Substitutions in a minibinder against a helix-turn-helix domain protein

The target is a helix-turn-helix domain protein from Flavobacteriaceae.

Target sequence: MKSEIQLSVINIIRELRNDNDLSQAGFADIIGVSYGMIGNIESTKFSHKYTIEQLQKATQFFSFPFERLFMSELEASKNKREVIDLLIERIKIYDR

Starting binder sequence: SEDELWRELAERVAAALSELESGSEGARELLSALVAYLAAAAGNPERAERVQRLEFDFDEFARMSREEREDLIARIREELQ

Here is the predicted structure of the unmutated complex.
């Protein structure tokens, strides 16, 4: 079963893939995963999720800031200290 | 300075690790994202490589005793120097 964070990240990556006219198989080749893995990740029927390494490759390919997977565009535009502080604050929220 | 900023960011990440109580899946996922962001934000290939070499297993982190977590965090602080 996928977490709320996993689902949000998957939806963002799917929109990026669609906006760039990439099939699931074409995208799988780009980030180096097996044929069909993207379909499993994007499906609500399976528990498959992206690894952090796969997310790094995907965001690099799309020229999409990695931190935008976890925060708004406005939040992601802040300096490194502020971005890290925002992530730490959210970690504490989820750890409760 | 860049060196001071780096050490401050690395210490904030280490402190966040030490403050985890439940280790919920969401917290572990965001912590993994934080470490990945730190590597990308290092601004120095040597520092980025050192962060990547830590190879955190945050699922295993949630199962560690307090003492084991403290040992891991001490190693993280040392590696990020």
């Amino acid at each position: 079963m996928k977490s709320e964070i996993q689902l949000s990240v998957i939806n963002i990556i799917r929109e990026l893939r669609n906006d760039n006219d990439l099939s699931q198989a074409g995208f799988a080749d780009i980030i180096g995963v097996s044929y069909g893995m993207i379909g499993n990740i994007e499906s609500t029927k399976f528990s498959h999720k992206y690894t952090i390494e796969q997310l790094q490759k995907a965001t690099q390919f799309f020229s999409f800031p990695f931190e935008r997977l976890f925060m708004s565009e406005l939040e992601a535009s802040k300096n490194k200290r502020e971005v890290i502080d925002l992530l730490i604050e959210r970690i504490k929220i989820y750890d409760r | 300075s860049e060196d001071e900023l780096w050490r401050e960011l690395a210490e904030r990440v280490a402190a966040a690790l030490s403050e985890l109580e439940s280790g919920s899946e969401g917290a572990r996922e965001l912590l993994s994202a934080l470490v990945a962001y730190l590597a990308a934000a290092a601004g120095n290939p040597e520092r980025a490589e050192r962060v990547q070499r830590l190879e955190f297993d945050f699922d295993e982190f949630a199962r560690m005793s307090r003492e084991e977590r403290e040992d891991l965090i001490a190693r993280i602080r040392e590696e990020l120097q």

All structures and binding changes here are computational predictions, not measurements.

1. Glu21Pro seems unfavorable to predicted binding when placed in the starting binder, which remains the working design. Glu21, in a loop, makes a backbone hydrogen bond to target Asp95. Proline has no amide hydrogen to donate and hardly reaches Asp95. Binder Ser22 also loses its hydrogen bonds there, suggesting that the rigid ring disturbs the loop.

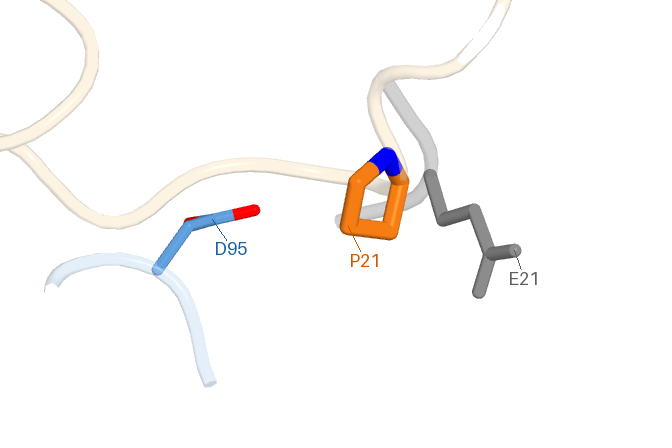
Glu21Pro beside target Asp95, with the old side chain gray, the new one orange and target residues blue. These views use one predicted model apiece and draw its polar contacts as dashes; the text counts only contacts that most of the models share.

2. Glu29Ser + Tyr37Ile leaves the modelled hold on the target far looser. In helix 2, Glu29 hydrogen-bonds to target Ser3 and Gln6 and pairs with Lys49, while Tyr37 rests against target Glu67, Val83 and Ile84. The candidate cannot be placed reliably. Both replacements are shorter, and either could fall short of its partners.

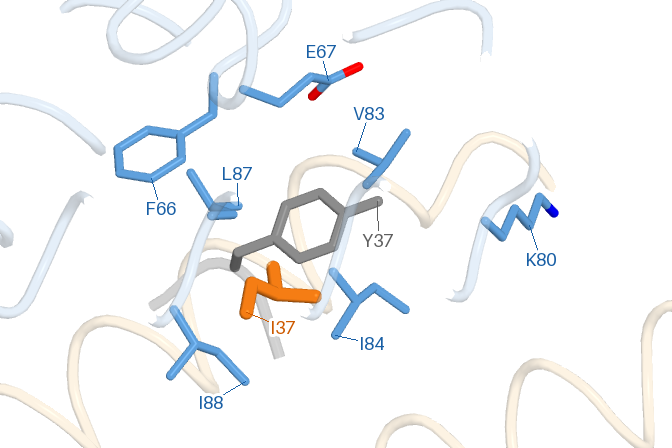
Tyr37Ile with target residues including Glu67, Val83 and Ile84.

3. With Ala41Gln applied, predicted binding is enhanced. Ala41, in helix 2, lies against target Lys80 and hydrogen-bonds to it through the backbone. Glutamine keeps the packing and makes the bond with its side chain, whose long reach and polar tip plausibly suit a lysine. Gln41 enters the working design.

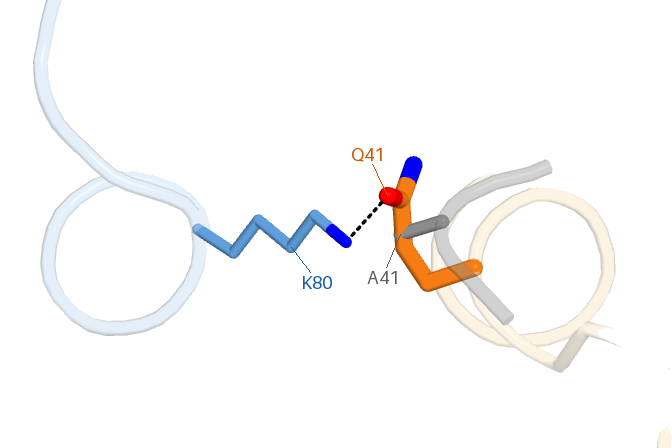
Ala41Gln beside target Lys80.

4. With Glu25Val + Glu29Ala installed, the candidate is expected to be a much inferior binder. Both helix 2 glutamates engage target Gln6 and Lys49, which nonpolar replacements cannot do in the same way. Val25 finds no lasting partner, and Ala29 meets target Ile52. The binder shifts, gaining a salt bridge from its Arg28 to target Glu53 but losing contacts between its residues 20–22 and target Asp95.

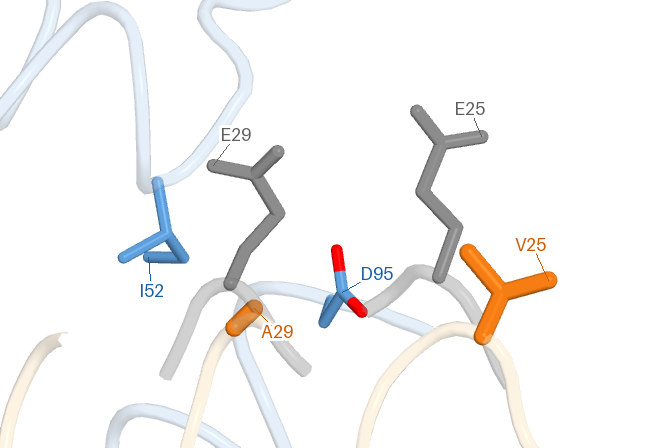
Glu29Ala and Glu25Val, designs superimposed, with target Ile52 and Asp95.

5. Ala27Met appears strongly unfavorable to predicted binding. Ala27, in helix 2, fits against target Tyr94 and Asp95. Methionine yields no dependable model of the complex, probably because this spot has room only for a small side chain.

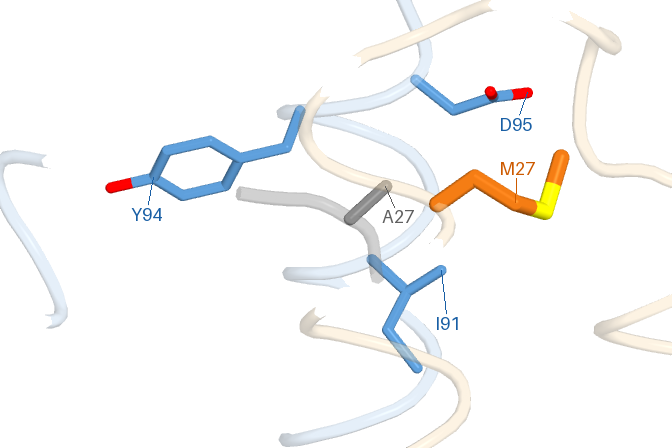
Ala27Met, designs superimposed, with target Ile91, Tyr94 and Asp95.

6. Glu55Leu makes the computed hold much looser than the working design's. Glu55 sits in a loop and only grazes target Ile52, yet with leucine the binder's placement becomes uncertain. The contacts do not explain so large a loss.

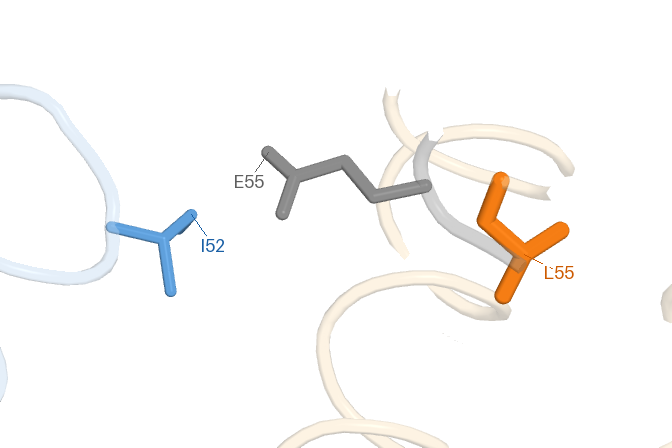
Glu55Leu, designs superimposed, near target Ile52.

7. With Leu5Tyr applied, modelled binding is reduced. Leu5, in helix 1, just brushes target Lys80 and Arg81, whereas tyrosine presses against Arg81. Helix 2 gains some packing, but binder Glu8 and Leu9 lose theirs on target Arg81, as does Ala16 on target Ile88. The larger ring may displace its neighbors.

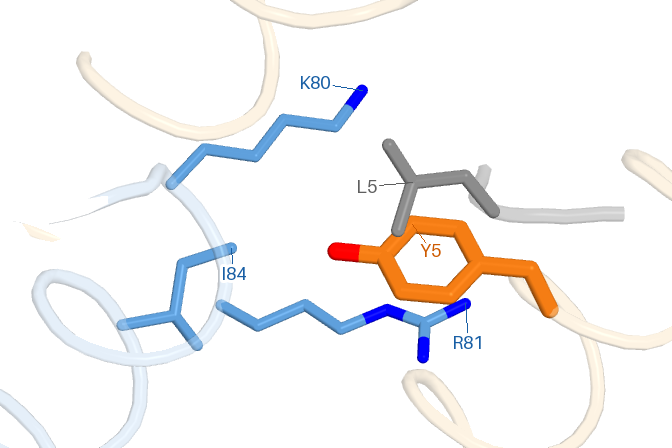
Leu5Tyr with target Lys80, Arg81 and Ile84.

8. Ser32Val + Leu34Asn is predicted to give a far poorer binder, with no trustworthy bound arrangement. In helix 2, Ser32 touches target Ile52, and Leu34 nestles among target Ile84, Leu87 and Ile91. A polar amide in that hydrophobic patch is the likelier problem, though the substitutions are not tested separately.

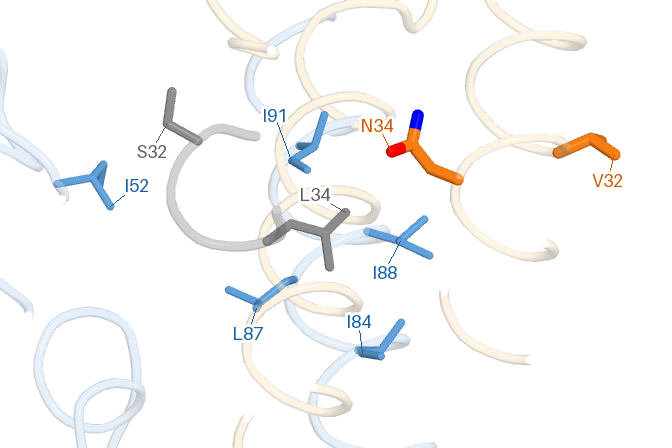
Leu34Asn and Ser32Val, designs superimposed, with target residues including Ile52, Ile84, Leu87 and Ile91.

9. Leu20Pro + Ala33Val seems highly unfavorable to modelled binding. Loop residue Leu20 leans on target Asp95, and Ala33 in helix 2 meets target Phe70. The candidate's position is unresolved. Proline could distort the loop, or branched valine could crowd the aromatic ring.

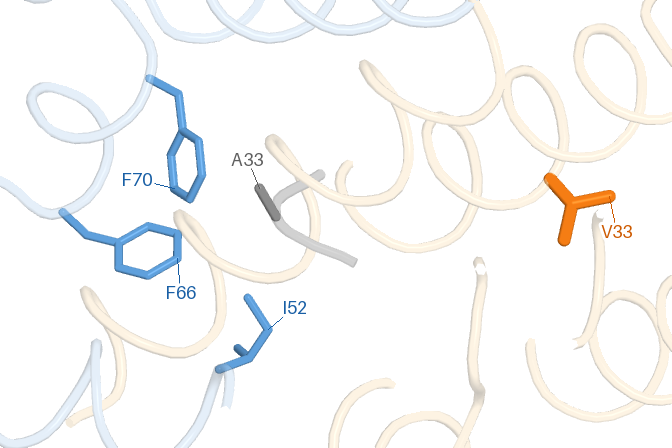
Ala33Val, designs superimposed, with target Ile52, Phe66 and Phe70.

10. Ser18Gly + Gln81Arg tightens the predicted hold. Neither position, in helix 1 and at the binder's C-terminus respectively, contacts the target consistently before or after. Binder Ser22 gains packing against target Asp95, so the benefit may be indirect, and it cannot be assigned to either substitution. Both join Gln41 in the working design.

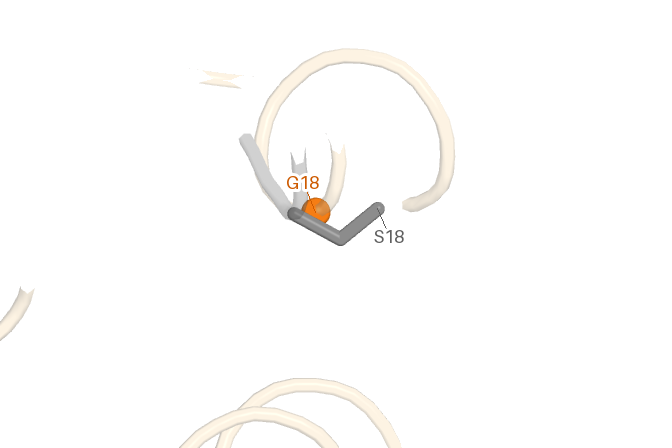
Ser18Gly, with no target residue close enough to draw.

11. With Leu31Phe + Glu55Leu applied, binding is expected to fall sharply. Leu31, in helix 2, touches target Ile91, a contact phenylalanine fails to keep. Position 55 stays clear of the target, and binder Ser22 loses its packing on target Asp95. Glu55Leu is damaging alone in candidate 6, so the phenylalanine's share is unclear.

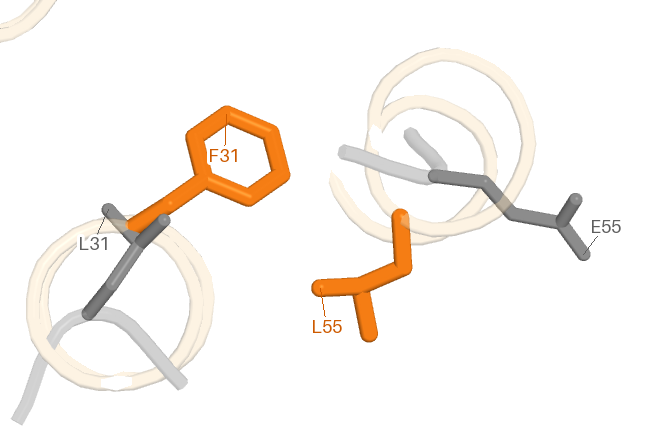
Leu31Phe and Glu55Leu, designs superimposed, with no target residue close enough to draw.

12. With Ser22Gly installed, the model predicts an inferior binder. Loop residue Ser22 packs against target Asp95 and hydrogen-bonds to both its side chain and its backbone. Glycine retains only the bond from its own backbone, which points to the value of the serine hydroxyl. A hydrogen bond gained between binder Gln41 and target Lys80 does not compensate.

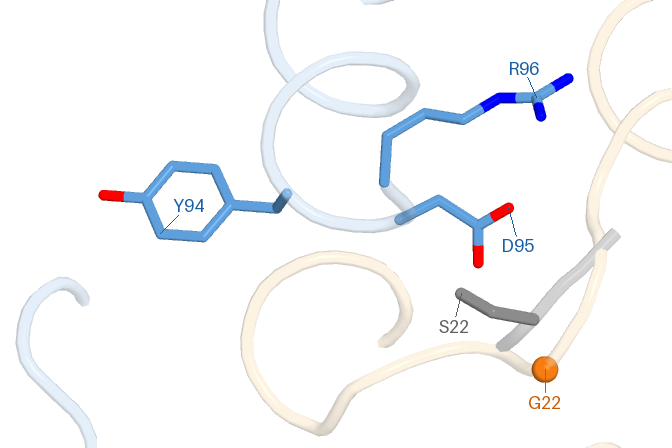
Ser22Gly with target Tyr94, Asp95 and Arg96.

13. Glu55Leu, placed in the current working design, again seems very unfavorable to predicted binding. Glu55 has no persistent target partner here, and the leucine candidate cannot be positioned with confidence. The glutamate may support the binder's own fold or solvent-facing surface, but the contacts leave this open.

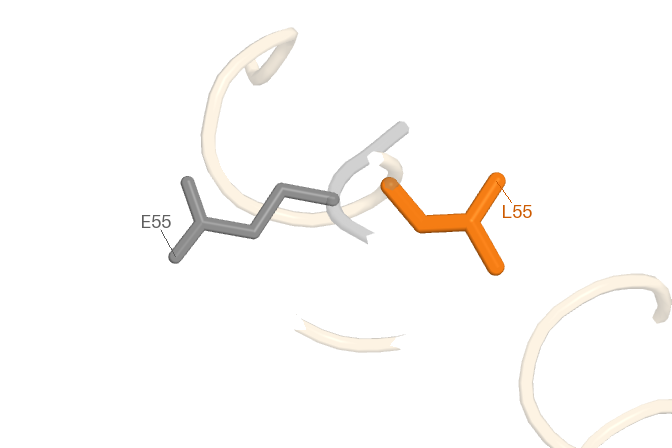
Glu55Leu, designs superimposed, with no target residue close enough to draw.

14. Ala36Gly loosens the computed hold. The methyl group of Ala36, in helix 2, touches target Phe66, while glycine instead makes a backbone hydrogen bond to target Gln56. Binder Tyr37 gains contact with Phe66 and binder Gln52 bonds to Gln56, but binder Ala33 loses Phe66 and Ser22 loses its packing on target Asp95. Lost nonpolar contact and a more flexible helix plausibly outweigh the gains.

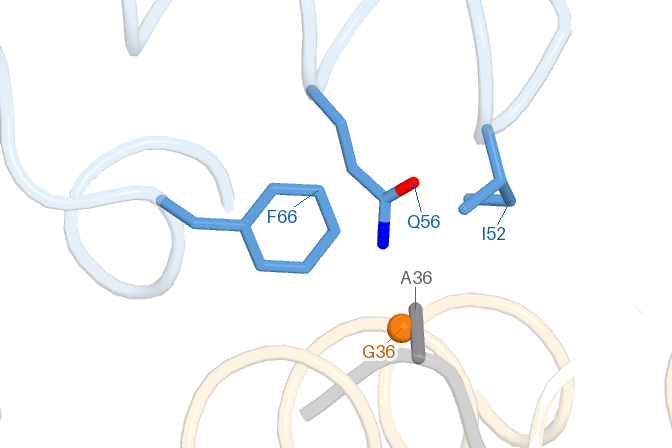
Ala36Gly with target Ile52, Gln56 and Phe66.

15. With Leu31Met + Ala33Ile applied, predicted binding is greatly reduced. In helix 2, Met31 preserves leucine's contact with target Ile91. Ala33 touches target Phe66 and Phe70, but Ile33 keeps only Phe70, and binder Ser22 stops packing against target Asp95. As in candidate 9, a branched residue may be too bulky at position 33, though neither candidate isolates it.

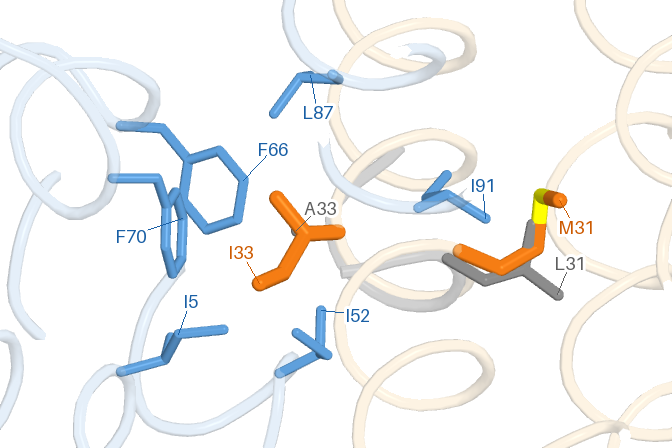
Ala33Ile and Leu31Met with target residues including Phe66, Phe70 and Ile91.

16. With Leu30His installed, the binder is expected to be far inferior. Leu30, in helix 2, sits among target Ile5, Arg90, Ile91 and Tyr94. Histidine gives no reliable complex, and its flat, polar ring probably matches this largely nonpolar pocket poorly.

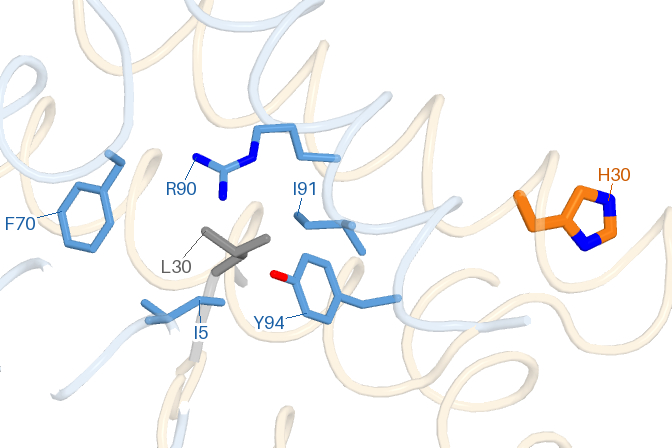
Leu30His, designs superimposed, with target Ile5, Phe70, Arg90, Ile91 and Tyr94.

17. Ala36Gly + Glu55Leu appears strongly unfavorable to computed binding, consistent with each substitution's cost alone. Position 36 gives up target Phe66 and only skims target Gln56, while position 55 remains away from the target. The binder shifts: its residues 20–22 lose contacts with target Asp95, and its Glu29 reaches target Ile52 but also nears the like-charged Asp95.

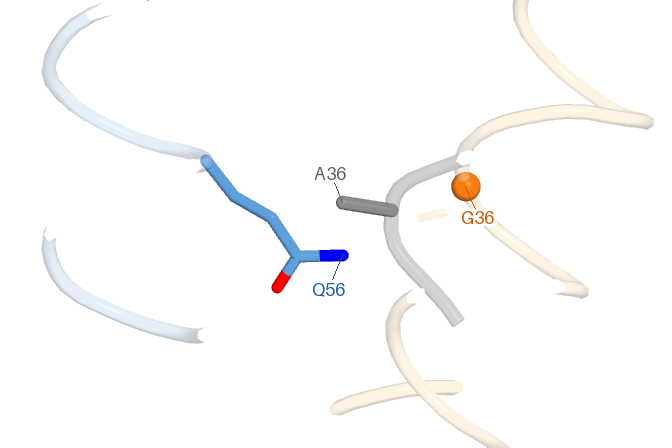
Ala36Gly, designs superimposed, near target Gln56.

18. Glu8Lys + Leu30Ile leaves the predicted hold far looser, with no well-defined placement. Glu8, in helix 1, forms a salt bridge with target Arg81, which lysine would be expected to repel. Isoleucine keeps position 30 hydrophobic but branches nearer the backbone, and may fit poorly between target Ile5, Ile91 and Tyr94. Either could account for the loss.

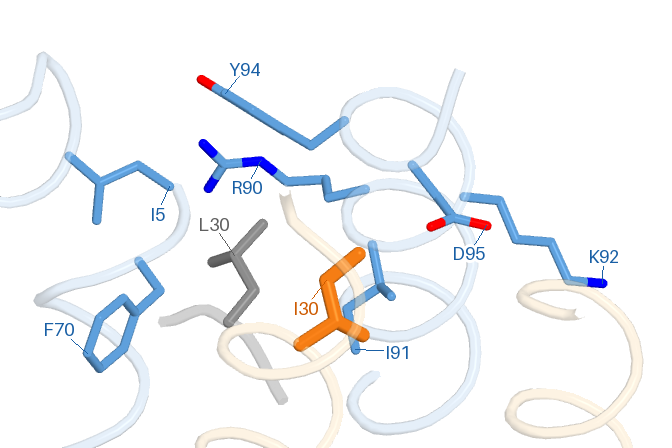
Leu30Ile, designs superimposed, with target residues including Ile5, Arg90, Ile91 and Tyr94.

The best design overall is candidate 10, carrying Ser18Gly + Ala41Gln + Gln81Arg. It is predicted to bind far better than the starting binder, with a confidently modelled interface. Its Gln41 packs against target Lys80, although the hydrogen bond between them is not consistently present.

Final sequence: SEDELWRELAERVAAALGELESGSEGARELLSALVAYLAAQAGNPERAERVQRLEFDFDEFARMSREEREDLIARIREELR

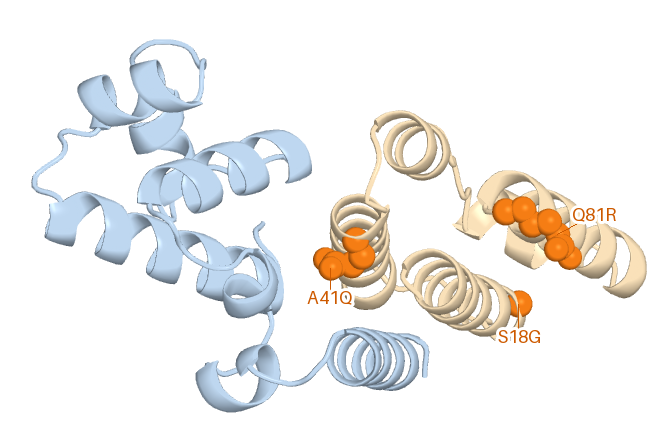
The final complex, with the target pale blue, the binder pale orange and side chains that differ from the start as orange spheres.

For this target, the predictions favor a closely fitted helix 2. Binder leucines at 30, 31 and 34 cover the hydrophobic surface around target Ile91, and Tyr37 extends that cover to target Val83 and Ile84. Alanines suit binder position 27, against target Tyr94, and positions 33 and 36, against target Phe66.

At the edges, the predictions favor complementary polar groups: binder Ser22 and its loop backbone at target Asp95, glutamates at 25 and 29 toward target Gln6 and Lys49, Glu8 opposite target Arg81, and Gln41 beside target Lys80. Binder Arg12 and Glu19 add salt bridges to target Asp85 and Lys92, though neither is varied.

The predictions disfavor added bulk at binder positions 5 and 27, proline at 21, glycine at 22 or 36, and histidine at 30. Cautions against branching at 33, polarity at 34 and removing the interface glutamates rest only on paired substitutions. Glu55 is best kept, since leucine there is consistently predicted to be costly despite making no evident contact with the target.